The target was a DUF2004 domain-containing protein from Rhodovulum, possibly a single domain of it. Its binding site lay mainly on β-strands and mixed acidic side chains with aromatic and aliphatic ones.

Target sequence: METTAFGTIRLEDGQAMLPVGPGLLRPAGLDLLATVGDRAAMTAAAAFLDALPRHLETVRGHLLDGLDTEPARYAGLFPELACKSAVSADALWNSLALQSVWTDDTGTVTLDFAVDGAEQGPTLSAAFALDGTLKGLAVRP

Starting binder, a nanobody (VHH): QLQLVESGGGLVQAGGSMRLSCAASRNISGLKTGWHRQAPGKQRELVAKIRFDGKAYADSVKGRFTISRDNTKNTVYLQMNSLKVEDTAVYYCAANDLRKMENYWGQGTQVTVSS

This is the structural model for those sequences.
Amino acid sequence: METTAFGTIRLEDGQAMLPVGPGLLRPAGLDLLATVGDRAAMTAAAAFLDALPRHLETVRGHLLDGLDTEPARYAGLFPELACKSAVSADALWNSLALQSVWTDDTGTVTLDFAVDGAEQGPTLSAAFALDGTLKGLAVRP
Amino acid sequence: QLQLVESGGGLVQAGGSMRLSCAASRNISGLKTGWHRQAPGKQRELVAKIRFDGKAYADSVKGRFTISRDNTKNTVYLQMNSLKVEDTAVYYCAANDLRKMENYWGQGTQVTVSS
């Protein structure tokens, strides 16, 4: 798969490791199995990856808004929300690292985030359409 | 360490239905899980995968097979409907930790579809 941001990505069973690149400070898992064998879907996925910094800013904006309006939704991801310490929403966003990007048969591209350095624990999932429209955020245990 | 044990395979008539189960030895909620199959003399191929609520299927099984997961039972299911003779294979449960790129496989269960 050819991308501008990450170069040529060689998929094995629709999977690869995304290298460090625009919007990605650490390698992340990539699973495009739902799109393998569909050239239009693969082209759209490559374009999605080339726009990764824009998609991350979209996630940030929605998370910051959600932390302001519905903080209880995120308490499982951020234990700081349950304690008395003041922590900024930007600090909480900056504590997250993108772990994986994956597709399903509905045409959804999901970005999974976890607290940086955590090997286990909850995930923030951001579901996008291939055209870059954010469908929503969810905290997964 | 993660152990996966498949069950539910056997003999079924073409056009029939069968449900496979995969019991995991620990919590799988953060893992990509799924099913692969290997027919005699062929390479192993993906059948279906599930991560959280997202699902993907091989073209050959779309509309006939449904993957699901019960995280409270650490179990992944494959509902197979409208079975064809070409669905005859050993079916393997698989789990993948995308954070570490670690793969886990079950031992397989035989599915035989008779005409």

Residues are numbered sequentially along each chain, without an antibody scheme. The target's strands supplied Gln15, Met17, Asp31, Gln99, Trp102, Asp112, Thr123 and Arg140, with Leu33 and Ala34 in a helix and Asp105 and Glu119 in loops. All structures and binding effects described here were computed, and none was measured in a laboratory.

## Trial 1

Following the edit of Ala56 to Tyr, the complex showed impaired predicted binding. This CDR2 alanine had only grazed target Ala34 and Asp105. The variant could not be placed reliably on the target, so its contacts offered no explanation, and the starting design remained the running best.

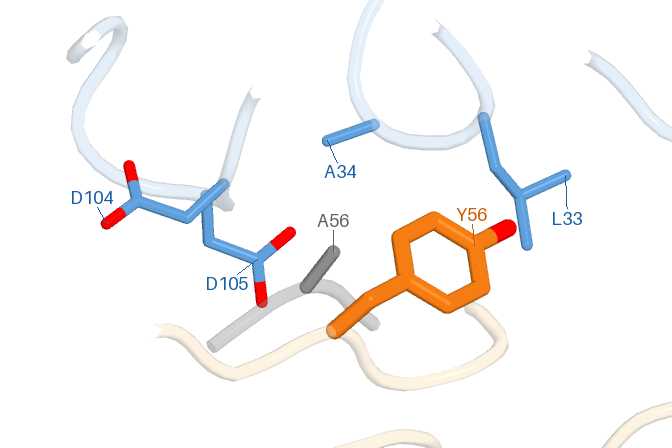
Ala56 to Tyr beside target Leu33, Ala34 and Asp105, with the old side chain gray, the new one orange and target residues blue. The close-ups each come from a single predicted structure, whose polar contacts are dashed; a bond that most other predictions lack is treated as absent in the text.

## Trial 2

When Arg99 to Leu was tried, the running best remained the better predicted binder. In CDR3, the arginine had rested against target Gln99 and hydrogen-bonded to Thr123 and the backbone of Ala118 and Glu119. A leucine side chain cannot donate hydrogen bonds, a plausible cost, although the variant's binding mode was uncertain.

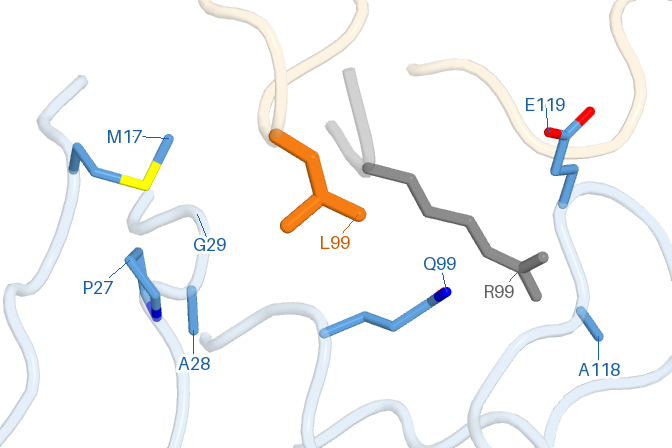
Arg99 to Leu, with target Gln99, Ala118 and Glu119.

## Trial 3

Against the running best, Asp53 to Gly was predicted to leave the nanobody a poorer binder. The CDR2 aspartate had formed a salt bridge with target Arg140. No dependable pose emerged, but glycine removed the complementary charge and may also have loosened the loop.

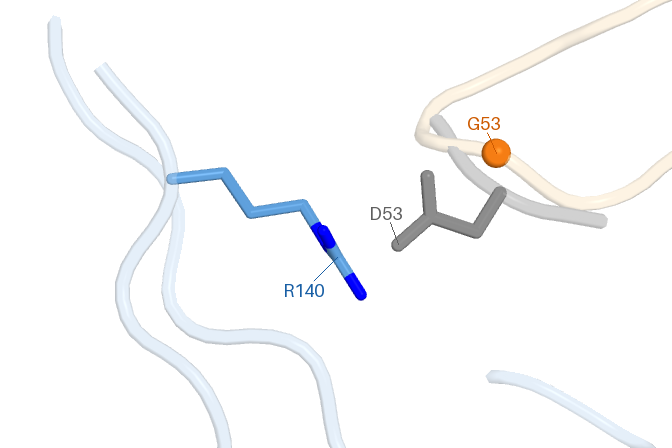
Asp53 to Gly, with target Arg140.

## Trial 4

Predicted binding after Lys32 to Phe, Gly54 to Glu and Lys100 to Ile was reduced. Lys32 in CDR1 had hydrogen-bonded to target Gln15 and paired with Asp31, while Lys100 in CDR3 had paired with target Glu119. Gly54 in CDR2 had lightly touched target Trp102 and Asp104. Removing positive charge and adding negative charge probably suited this acidic surface poorly, but the pose was unresolved and no edit could be singled out.

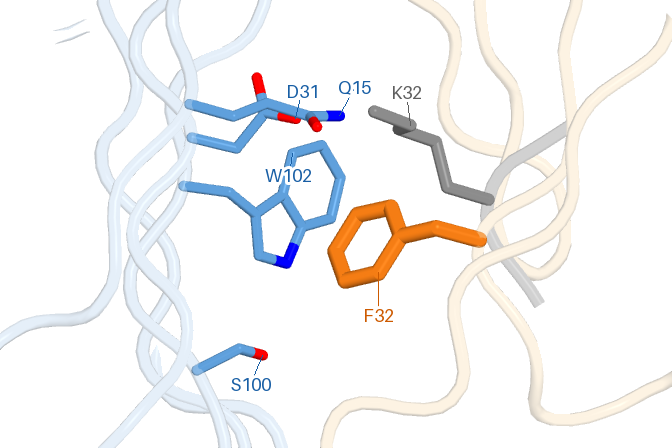
Lys32 to Phe, with target Gln15, Asp31 and Trp102.

## Trial 5

The computed outcome of Lys49 to Asn, Asp53 to Tyr and Gly54 to Asn, all in CDR2, was a large loss of binding. Binder Lys49 had formed a salt bridge with target Asp31 and leaned on Leu33. The variant, which had no reliable placement, lacked both this charge and the one facing target Arg140. That combination may account for the size of the loss, though replacing the glycine could also have contributed.

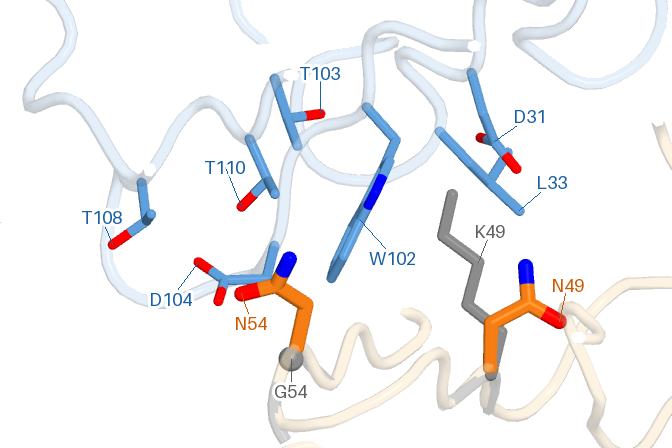
Lys49 to Asn and Gly54 to Asn, laid onto the earlier design's pose, with target Asp31, Leu33, Trp102 and Asp104.

## Trial 6

Following Ser29 to Glu, Tyr57 to Arg and Met101 to Phe, the complex showed greatly impaired predicted binding. Ser29 in CDR1 had hydrogen-bonded to the backbone of target Pro141, the backbone of Tyr57 in CDR2 had bonded to target Asp105, and Met101 in CDR3 had lain against target Met17. Without a trustworthy model of the variant complex, the cause remained unclear.

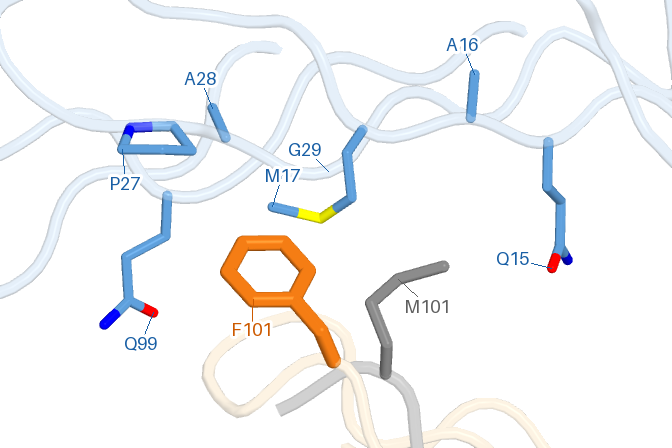
Met101 to Phe, with target Gln15, Ala16 and Met17.

## Trial 7

With Arg51 to Lys, the running best was outperformed in predicted binding. The CDR2 lysine preserved the arginine's packing against target Trp102 and its salt bridge with Asp112, and added a hydrogen bond to target Ser100. Binder Lys49 also gained a hydrogen bond to the backbone of target Thr103. The smaller charged group apparently fitted this spot better, and the edit was carried forward.

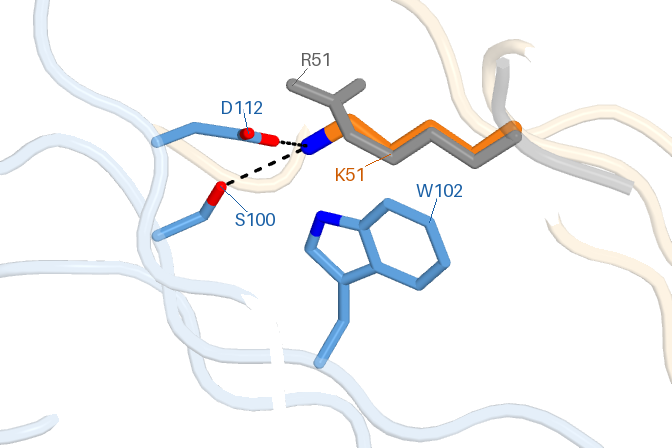
Arg51 to Lys, with target Ser100, Trp102 and Asp112.

## Trial 8

Against the running best, Phe52 to Tyr was predicted to leave binding about the same. The CDR2 phenylalanine had packed against target Thr123 and Arg140. Tyrosine stayed on Arg140, reached target Trp102 and hydrogen-bonded to Thr123, while a salt bridge between binder Lys62 and target Asp105 disappeared. Gains and losses may have cancelled, and the edit was not retained.

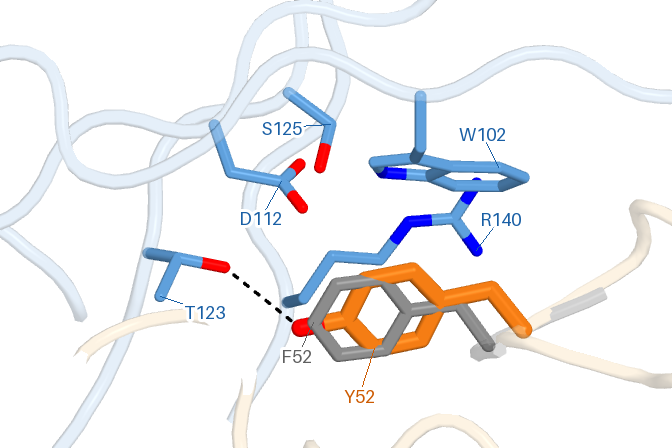
Phe52 to Tyr, with target Trp102, Thr123 and Arg140.

## Trial 9

Predicted binding after Lys32 to Trp, Phe52 to Tyr and Lys100 to Thr was greatly improved. Binder Trp32 gave up the lysine's bond to target Gln15 and salt bridge with Asp31, but hydrogen-bonded to Asp31 and packed against both it and Trp102. Binder Tyr52 again engaged target Thr123 and Arg140. Binder position 100 had no persistent contact in either the running best or the variant.

Elsewhere, Leu98 in CDR3 gained packing against target Gln15, Leu30 and Trp102. The hydrogen bonds acquired in trial 7 were lost, as was contact between binder Ala56 and target Ala34. Tighter packing around target Trp102 may have outweighed these losses. The tyrosine alone had been neutral, but neither other edit was isolated, so the gain belonged to the set. All three were carried forward.

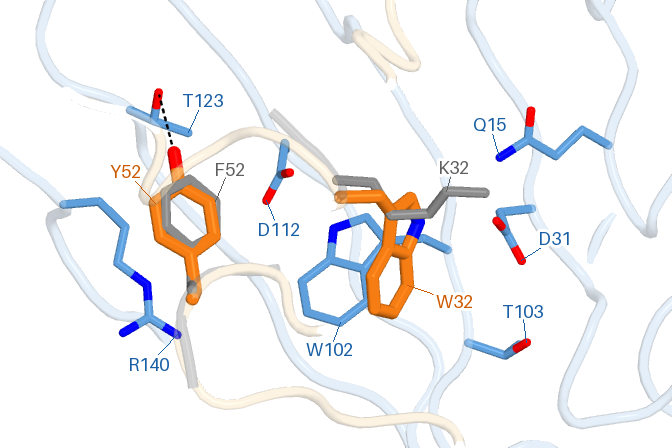
Phe52 to Tyr and Lys32 to Trp, with target Asp31, Trp102, Thr123 and Arg140.

## Trial 10

The computed outcome of Trp32 to Phe, Arg99 to Ser and Met101 to Leu was a loss of binding. Phenylalanine kept the packing against target Asp31 and Trp102 but, lacking the indole NH, lost the hydrogen bond. Serine merely brushed target Met17, whereas arginine had lain against Gln99 and Glu119. Leucine preserved methionine's contacts with target Gln15, Ala16 and Met17, and binder Ala56 regained target Ala34. The contacts pointed toward binder positions 32 and 99, without establishing either as the cause.

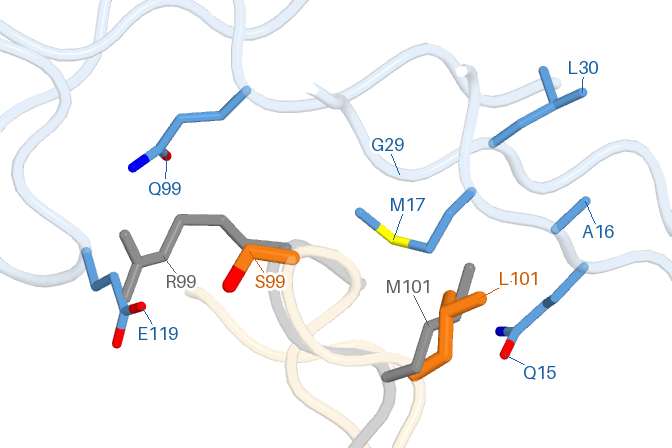
Met101 to Leu and Arg99 to Ser, with target Gln15, Met17, Gln99 and Glu119.

## Trial 11

Following Arg99 to Tyr, the complex showed impaired modelled binding. Tyrosine retained contact with target Gln99 but not Glu119, and binder Met101 lost touch with target Ala16. Together with the leucine result, this suggested that a long, positively charged side chain suited the neighborhood of the acidic loop better than a neutral one.

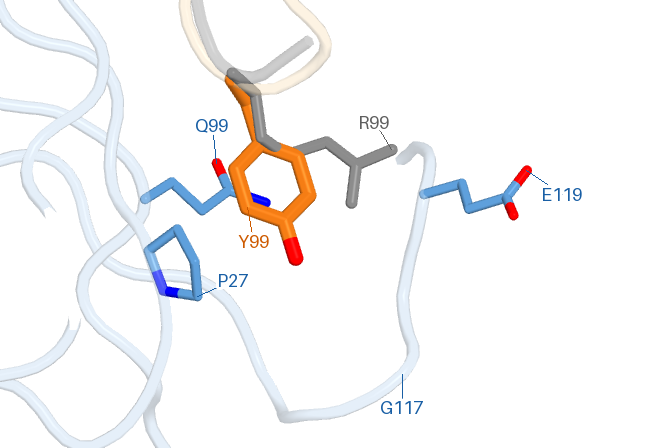
Arg99 to Tyr, with target Gln99 and Glu119.

## Trial 12

When Ala56 to Tyr was tried again, the running best was outperformed in predicted binding. Alanine had made only marginal contact with target Asp105, whereas tyrosine packed against Leu33, Ala34 and Asp105, plausibly filling space between the helix and the loop. The edit was carried forward. The same substitution had been unfavorable in trial 1, so its value seemed to depend on the intervening edits, although the contacts did not show how.

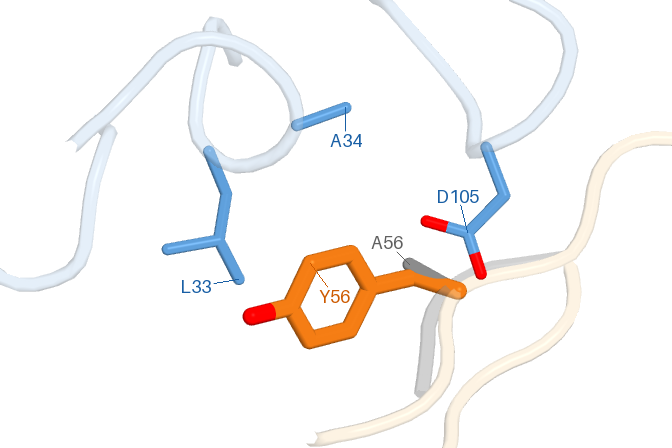
Ala56 to Tyr, with target Leu33, Ala34 and Asp105.

## Trial 13

Against the running best, Lys51 to Trp was predicted to leave the nanobody a far poorer binder. Tryptophan still touched target Trp102 but lost the salt bridge with Asp112. The backbone hydrogen bond between binder Lys55 and target Asp105 also disappeared, along with the packing of binder Tyr56 against target Ala34 and Asp105. Although binder Lys49 gained contact with target Leu33, the bulky ring appeared to have disturbed the seating of CDR2.

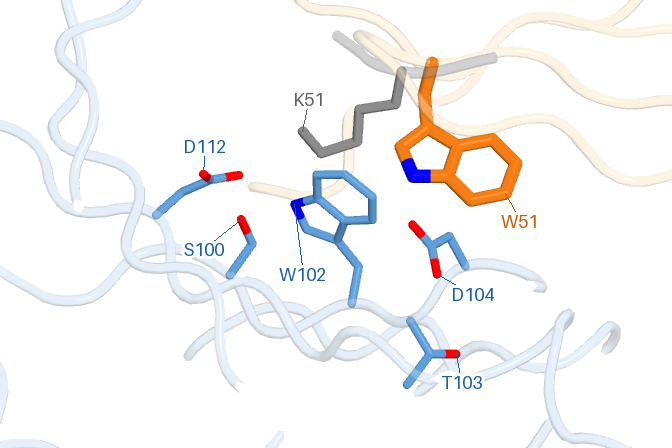
Lys51 to Trp, with target Ser100, Trp102 and Asp112.

## Trial 14

Predicted binding after Lys51 to Asn was reduced. Asparagine likewise kept contact with target Trp102 and lost the salt bridge with Asp112, while binder Ser29 regained its bond to the backbone of target Pro141. The other CDR2 contacts survived. This milder result suggested that losing the charge was costly in itself and that tryptophan's bulk had added a further penalty.

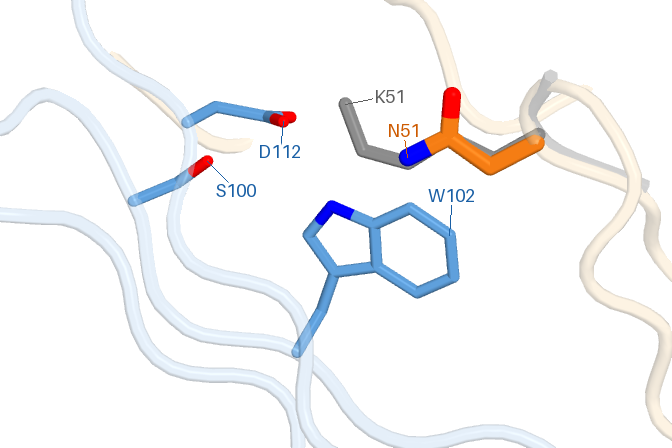
Lys51 to Asn, with target Ser100, Trp102 and Asp112.

## Trial 15

The computed outcome of Tyr52 to Trp, Tyr57 to Val and Leu98 to His was a loss of binding. The new tryptophan packed against target Trp102, Thr123 and Arg140 and hydrogen-bonded to Asp112 instead of Thr123. Valine kept the backbone bond to target Asp105. Leucine, however, had spanned target Gln15, Gly29, Leu30, Asp31, Ser100 and Trp102, whereas histidine engaged only Gln99.

Binder Tyr56, Arg99 and Met101 also lost packing, although binder Lys51 and Arg99 gained hydrogen bonds. Loss of the leucine's broad contact was a likely cause, but that edit was not tested alone.

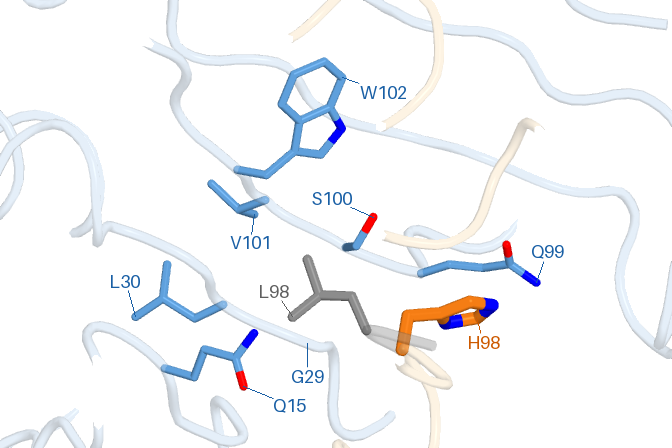
Leu98 to His, with target Gln15, Leu30, Gln99 and Trp102.

## Final design and target preferences

The overall best design came from trial 12 and was predicted to bind far better than the start, with a confidently modelled interface. It carried Lys32 to Trp, Arg51 to Lys, Phe52 to Tyr, Ala56 to Tyr and Lys100 to Thr.

Final sequence: QLQLVESGGGLVQAGGSMRLSCAASRNISGLWTGWHRQAPGKQRELVAKIKYDGKYYADSVKGRFTISRDNTKNTVYLQMNSLKVEDTAVYYCAANDLRTMENYWGQGTQVTVSS

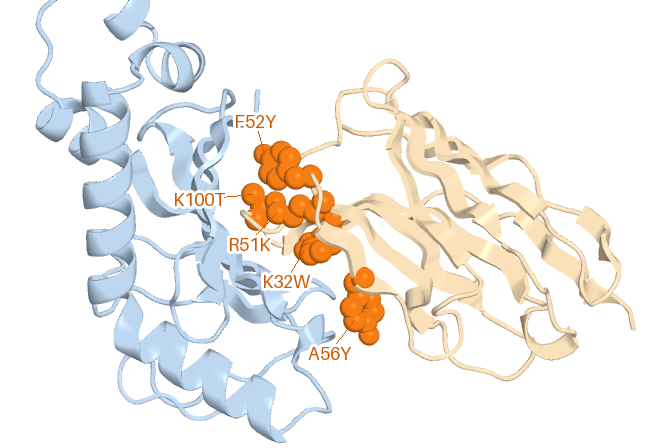
The whole final complex, with the target pale blue, the binder pale orange and side chains that differ from the start as orange spheres.

The predictions favored a binder with complementary charges in CDR2: Lys49 facing target Asp31, Lys51 facing target Asp112 and Asp53 facing target Arg140. Around target Trp102, the favored designs offered close packing from a hydrogen-bonding aromatic residue, Trp32, and an aliphatic one, Leu98, though neither was tested alone. Arginine was preferred at binder position 99, and binder Met101 covered target Gln15 through Met17. The backbones of binder residues 55 and 57 held target Asp105, and a tyrosine between them helped only in the already edited background. Phenylalanine and tyrosine served about equally at binder position 52.

The predictions argued against removing the CDR2 charges, placing a bulky neutral ring at binder position 51, or substituting neutral residues for binder Arg99. More tentatively, they also argued against a polar replacement for binder Leu98.